# Mutating a two-helix minibinder against an actinomycete thioesterase domain

The starting design was a 64-residue minibinder with two helices, modelled against a thioesterase domain-containing protein from Actinomycetes.

Target sequence: MTQNIMDAARINLVSVSPTEASATMPVEGNTQPFGVLHGGATALLLETVGSYAAHAHAQLSGCVAVGTELSVSHLRSVRKGTVHAFAQAQHTGKSSAVYVITVRDDTERIIATGRLTCRILEAPAQS

Starting binder: GKSEKEQFRENFDKFAEQSLNFYEKLDKYYKKKGDKEAAKAVDEAKKLFESRVKAMREVLESNS

The binder's first helix ran from the target's N-terminal helix, where binder Phe12 and Phe15 met Ile5, to its C-terminal tail, where binder Leu26 and Tyr29 met Pro124. The second helix crossed the target's strand residues Val66 to Leu70, passed its Leu44 and Glu47, and ended against the loop from Gly29 to Pro33.

Every structure and binding outcome here is a prediction computed from a model, not a measurement. Each round applied mutations to the incumbent, the best design up to that point.

Round 1. L48F and R52Q changed the middle of the second helix. Leu48 had rested on target Glu47, Thr68, Glu69 and Leu70, while Arg52 touched target Leu44 and formed a salt bridge with Glu47. The pair was predicted to be very unfavorable for binding. No reliable pose emerged, so crowding by the ring and loss of the charge pair were only possible explanations.

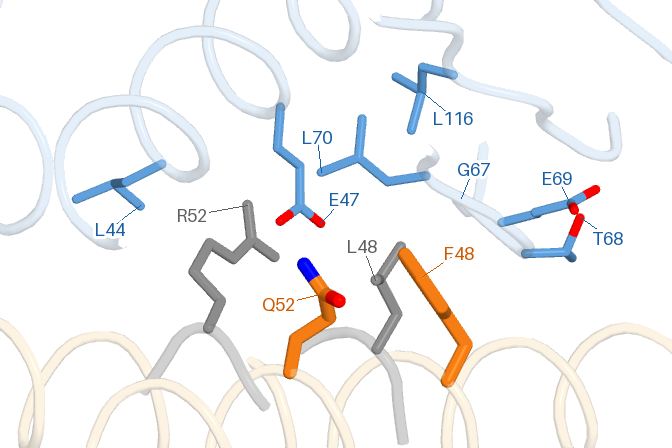
L48F and R52Q near target Leu44, Glu47 and Leu70, with old side chains gray, new ones orange and target residues blue. In every panel, a dashed line is a polar contact in that particular model; some don't hold up in repeat predictions, and the text doesn't count them.

Round 2. A41K replaced an alanine lying against target Arg119, and L48K replaced the leucine on the target's strand. Incorporating them was predicted to reduce affinity sharply. The model could not place this binder with confidence. One lysine may have been repelled by Arg119, or the other may have been costly to bury.

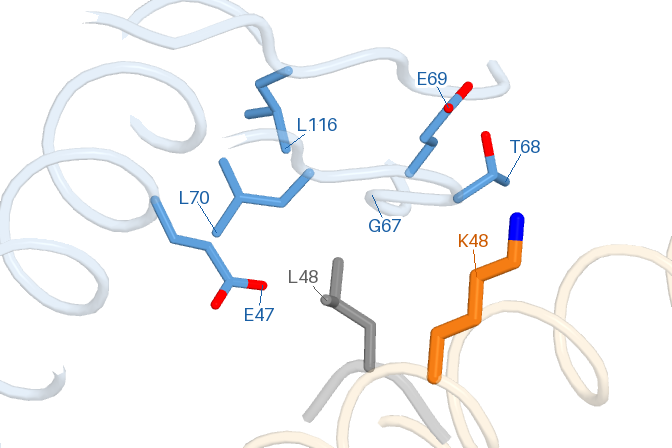
L48K beside target Glu47 and Thr68 to Leu70.

Round 3. K14E altered a residue with no lasting target contact, and A38Q one that grazed target Leu121. Binding was expected to fall far below the incumbent's. Gln38 settled against Leu121 and Glu14 brushed target Asn4, but binder Asn11 lost its hydrogen bond to Asn4 and Met56 left target Ala8. These distant losses suggested that the binder had shifted.

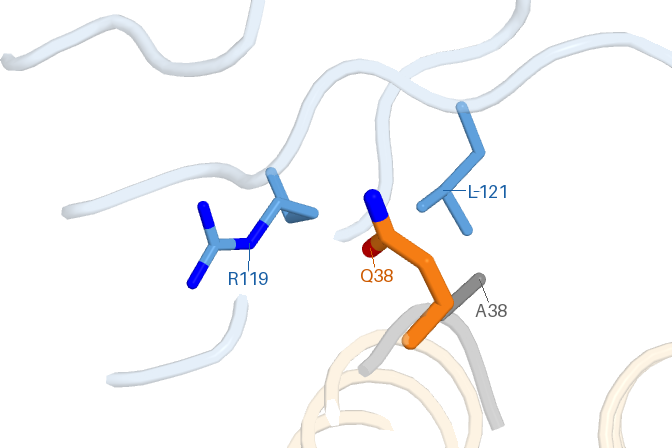
A38Q with target Arg119 and Leu121.

Round 4. E37R, L48F and A55G came together. Besides Leu48's strand contacts, the old residues offered little: Glu37 skimmed target Arg119, and Ala55 skimmed target His38 and Gly40. Modelled recognition of the target was much poorer, with no trustworthy pose. Like charges near Arg119, a bulky ring or a helix loosened by glycine could each have contributed.

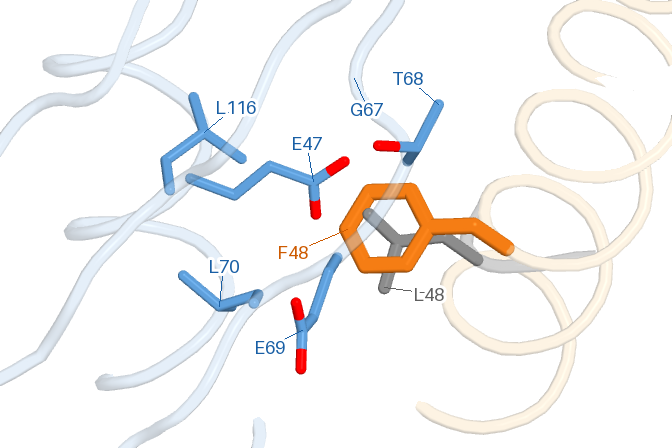
L48F against target Glu47, Thr68, Glu69 and Leu70.

Round 5. E37Y and A38V changed neighbors in light contact with target Arg119 and Leu121, respectively. They were predicted to be strongly unfavorable for binding. The pose was again uncertain, leaving no contacts to interpret, although branched valine is generally less comfortable in a helix than alanine.

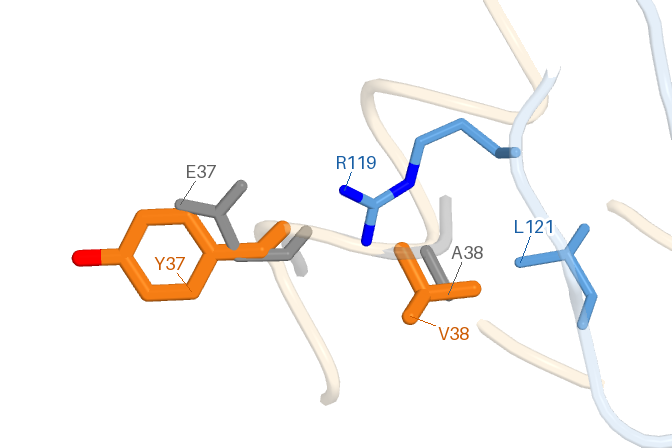
A38V and E37Y near target Arg119 and Leu121.

Round 6. Y29F removed the hydroxyl from a ring lying on target Pro124, and S62D replaced a serine touching target Gln32 and Pro33. Incorporating both was predicted to reduce affinity. Phe29 kept Pro124 and added Ala123, while Asp62 held only Pro33. These small changes did not clearly explain the decline.

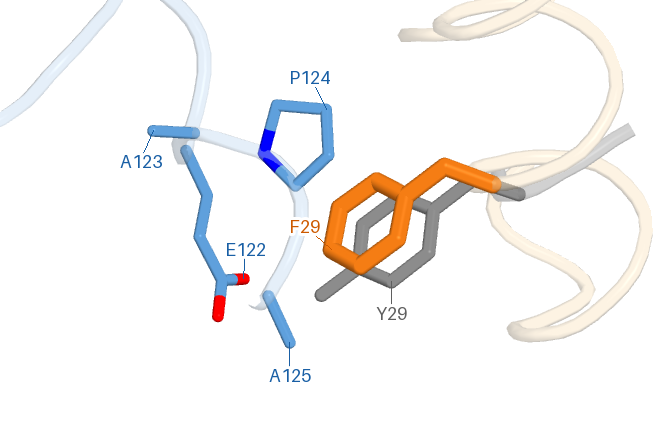
Y29F beside target Ala123 and Pro124.

Round 7. Y29F, at target Pro124, returned with A55D and E58L. Ala55 and Glu58 had both grazed target His38, and Ala55 also Gly40. Binding was expected to stay level with the incumbent's. Phe29 remained on Pro124, Asp55 met Gly40, and Leu58 made no stable contact. Binder Phe12 traded target Ile5 for Ala8, and Asn11 lost target Asn4. The tyrosine hydroxyl appeared dispensable in this combination, but the starting design stayed in place.

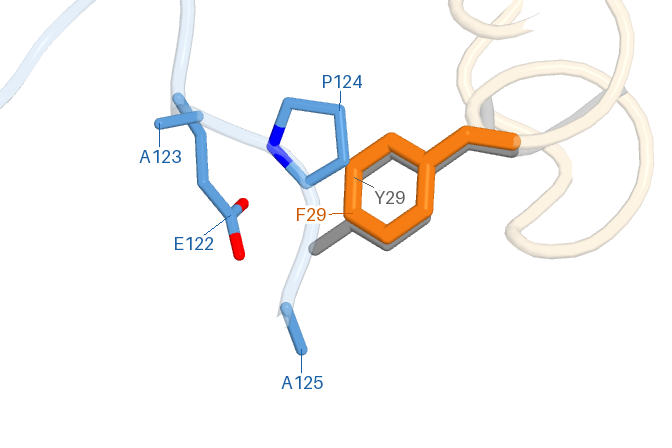
Y29F with the target's tail, Glu122 to Ala125.

Round 8. F8R replaced a ring that only brushed target Asp7 and Ala8, and M56F a methionine resting on target Ala8, Ala9 and Leu44. Predicted recognition was far better, and this variant became the incumbent. Arg8 hydrogen-bonded to target Asn30 and the backbones of Ala8 and Gly29, despite lying near positively charged Arg10. Binder Glu4 gained a salt bridge to that same Arg10. Phe56 kept the methionine's partners and added target Ala41. Arginine's several hydrogen-bond donors plausibly suited the backbone carbonyls, while the ring filled a nonpolar hollow, but their contributions could not be separated.

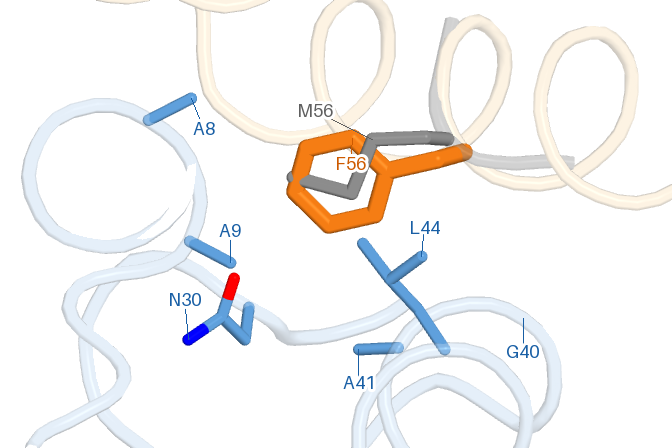
M56F among target Ala8, Ala9, Ala41 and Leu44.

Round 9. R52Y and S62H changed residues that now touched only target Glu47 and Pro33, respectively. The pair was predicted to be neutral for binding and was not kept. Tyr52 contacted Glu47 and Leu70, while His62 lay on Gln32 and Pro33 and hydrogen-bonded to the Gln32 backbone. Extra contacts did not guarantee a better prediction.

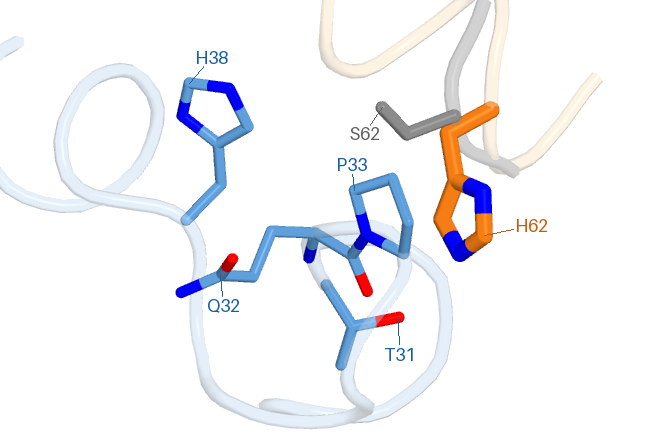
S62H beside target Gln32 and Pro33.

Round 10. R8K and R52K preserved both positive charges. Arg8 had bonded to target Ala8, Gly29 and Asn30, and Arg52 had leaned on target Glu47. Incorporating the lysines was predicted to lower affinity. Lys52 gained a salt bridge with Glu47, but Lys8 merely grazed Ala8, and binder Glu4 lost its bridge to target Arg10. Position 8 therefore seemed to need arginine's branched, hydrogen-bonding tip, beyond its charge.

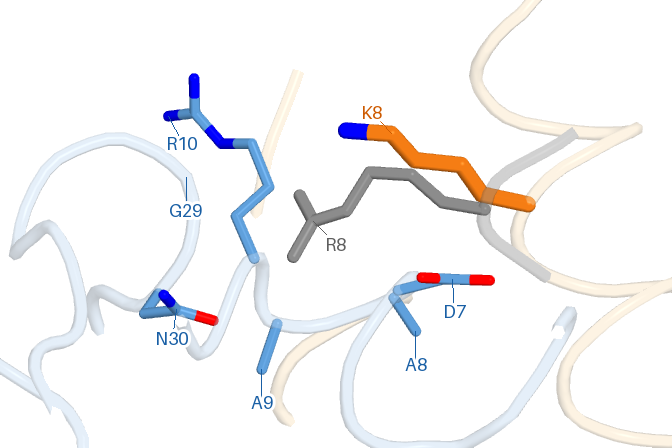
R8K near target Ala8, Arg10, Gly29 and Asn30.

Round 11. E4L, R8E and F12L altered the first helix, where Glu4 paired with target Arg10, Arg8 made its three hydrogen bonds, and Phe12 covered target Ile5 and Ala8. Binding was expected to decrease greatly relative to the incumbent. Leu4 had no lasting partner, Glu8 only rested on Ala8, and Leu12 kept only Ile5. Glutamate cannot ordinarily donate hydrogen bonds to carbonyls, which probably compounded the lost salt bridge and smaller nonpolar cover.

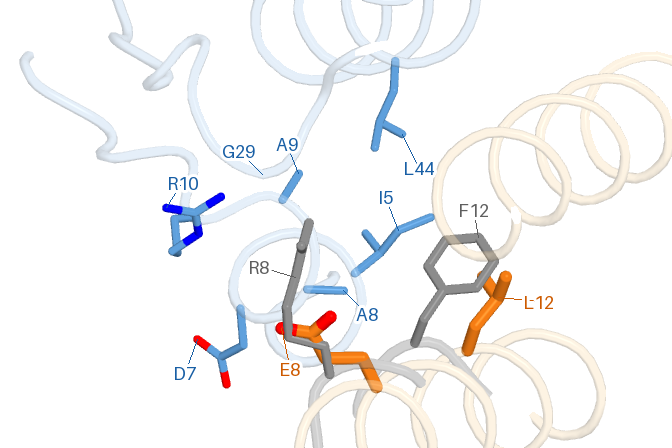
R8E and F12L near target Ile5, Ala8 and Arg10.

Round 12. Q18A trimmed a residue skimming target Met1 and Asn4, and S62D replaced the serine at target Pro33. Modelled recognition was intact, and the incumbent stayed. Ala18 lost touch with the target, while Asp62 met Gln32 and Pro33. Aspartate thus appeared tolerable here, although it had accompanied a decline in round 6.

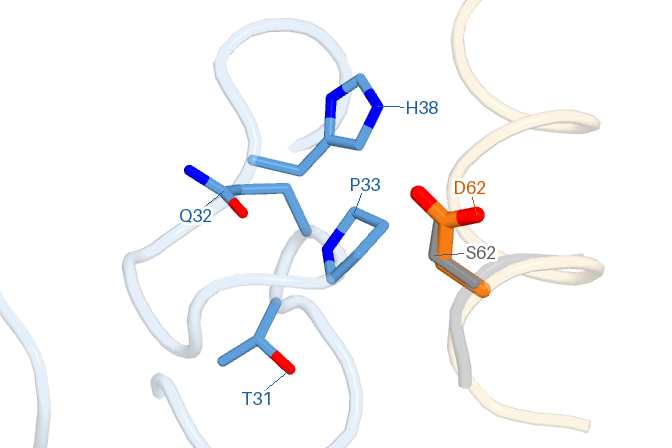
S62D with target Gln32 and Pro33.

Round 13. Y30L and V59F acted at opposite ends of the interface. Tyr30 had lain on target Leu121 and hydrogen-bonded to the Glu122 backbone, while Val59 nestled among target Asn30, His38, Gly40 and Ala41. The pair was predicted to be highly unfavorable for binding. Leu30 hardly reached its partners, Phe59 lost Gly40 and Ala41, and binder Asn63 no longer rested on target Gly29 and Asn30. Leucine was probably too short, phenylalanine too large, or both.

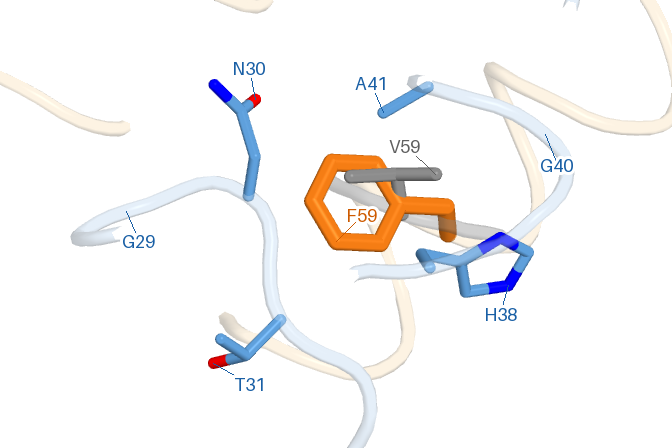
V59F near target Asn30, His38, Gly40 and Ala41.

Round 14. N11K replaced an asparagine touching target Asn4 and Asp7, and F22L a ring on target Val64. Incorporating them was predicted to leave affinity about unchanged, and neither was retained. Lys11 added a salt bridge with Asp7, while binder Leu22 and Leu26 both lost Val64. The gain and loss may have offset each other, or both may have mattered little.

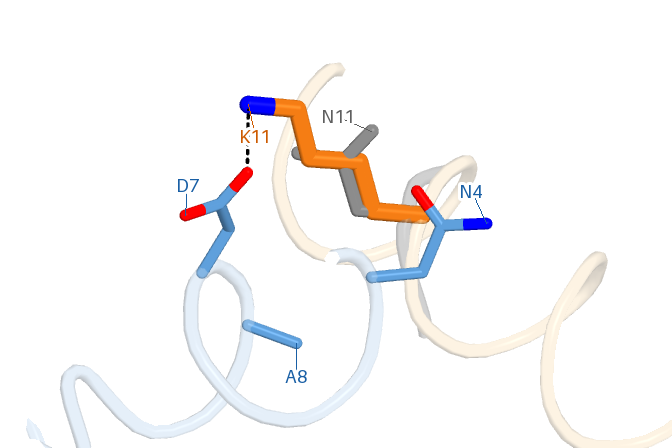
N11K beside target Asn4 and Asp7.

Round 15. N11T and S62L revisited the asparagine at target Asn4 and Asp7 and the serine at target Pro33. Binding was expected to match the incumbent's, so it remained. Thr11 kept only Asn4, and Leu62 stayed on Pro33. Both positions seemed to tolerate varied chemistry.

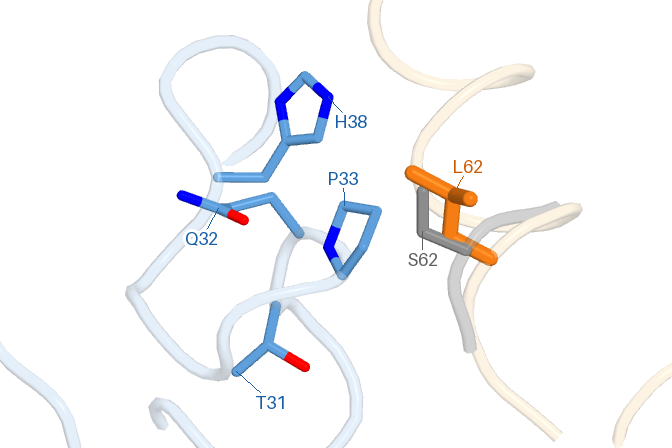
S62L next to target Gln32 and Pro33.

Round 16. S19R, L48K and S62D were combined. Ser19 had no regular partner, Leu48 covered target Thr68, Glu69 and Leu70, and Ser62 touched target Pro33. Predicted recognition was poorer. Arg19 found no partner, Asp62 met Gln32 and Pro33, and Lys48 kept only Thr68, which binder Glu44 lost. Since S62D had been tolerated on this incumbent, thinner packing on the strand was the likeliest cause.

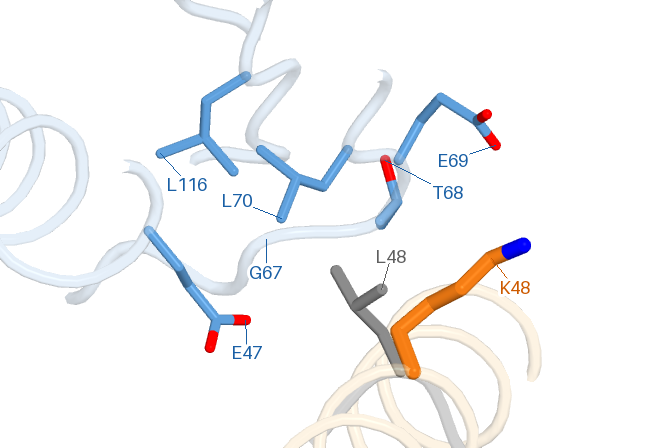
L48K against target Thr68, Glu69 and Leu70.

Round 17. A41V, L48H and F56L replaced the alanine at target Arg119, the leucine on the strand, and the ring among target Ala8, Ala9, Ala41 and Leu44. The set was predicted to be very unfavorable for binding. Val41 added target Leu121, and His48 gained contacts including a hydrogen bond to target Glu47. However, Leu56 kept only Leu44, and binder Phe12 lost target Ile5 and Ala8. The new contacts apparently could not compensate for the emptier nonpolar hollow.

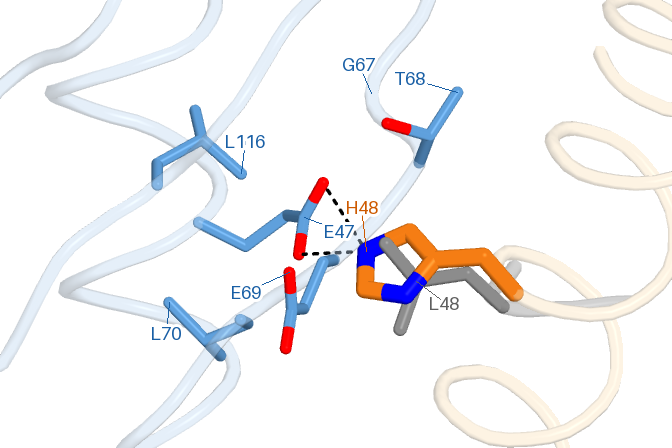
L48H with target Glu47 and Gly67 to Leu70.

Round 18. N11E, E44F and L48F changed residues touching target Asn4 and Asp7, Thr68, and Thr68 to Leu70, respectively. Incorporating them was predicted to reduce affinity substantially. Glu11 put a negative charge beside Asp7, Phe44 stayed on Thr68, and Phe48 lost Thr68. Repulsion and two rings crowding the strand were both plausible causes.

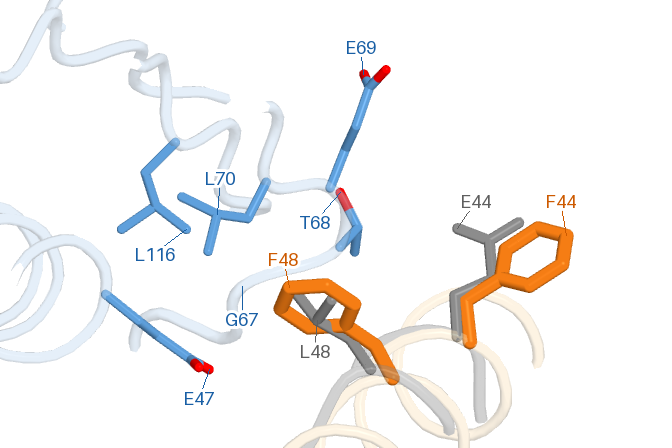
L48F and E44F near target Thr68, Glu69 and Leu70.

Round 19. F15G, F22Y and R52V replaced residues resting on target Asn4 and Ile5, Val64, and Glu47, respectively. Binding was expected to increase relative to the incumbent, and all three were carried forward. Gly15 and Tyr22 made only glancing contacts, while Val52 settled on target Leu44. Binder Phe49 newly reached target Met1 and Ile5, although Asn11 and Leu26 lost contacts. Removing the Phe15 ring may have let Phe49 meet the target's N-terminus, and valine may have suited nonpolar Leu44, but no mutation was tested alone.

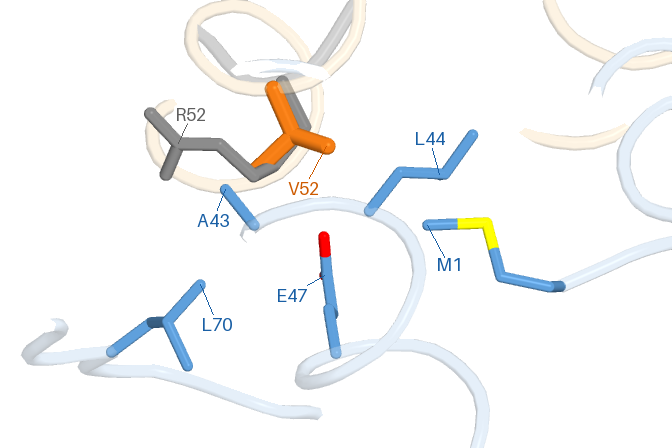
R52V near target Leu44, Glu47 and Leu70.

The round 19 variant was the best design overall. It carried F8R, F15G, F22Y, R52V and M56F, had a confidently modelled interface, and was predicted to bind far better than the start.

Final binder: GKSEKEQRRENFDKGAEQSLNYYEKLDKYYKKKGDKEAAKAVDEAKKLFESVVKAFREVLESNS

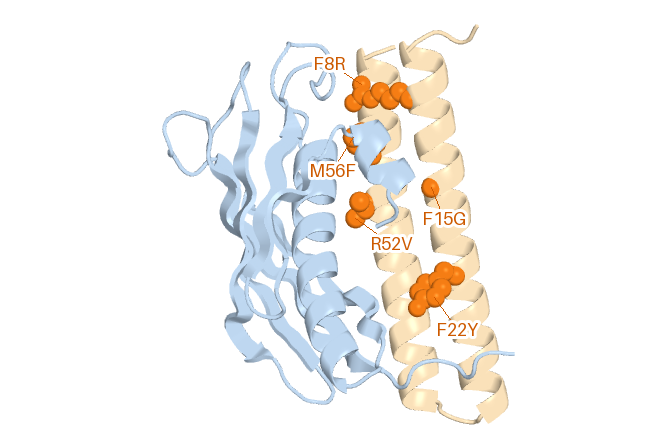
The final complex, with the target pale blue, the binder pale orange and side chains that differ from the start as orange spheres.

Because mutations always came in groups, what this target wants from a binder remains an inference. The predictions favored a nonpolar center, with phenylalanine at binder position 56 among target Ala8, Ala9, Ala41 and Leu44, supported by binder Phe12, Phe49 and Val52. Beside it, they favored arginine at 8 for hydrogen bonds to the target backbone, and glutamate at 4 opposite target Arg10.

Elsewhere they favored keeping leucine at 48 on the target's strand, compact valine at 59 near target Gly40, and tyrosine at 30 reaching target Leu121 and Glu122. Every variant that replaced Leu48 or enlarged binder Ala38 or Ala41 fared worse. Binder position 62 accepted varied side chains, and 11 accepted lysine or threonine. The predictions argued against shrinking Phe56, exchanging Arg8 even for lysine, or placing a negative charge beside target Asp7.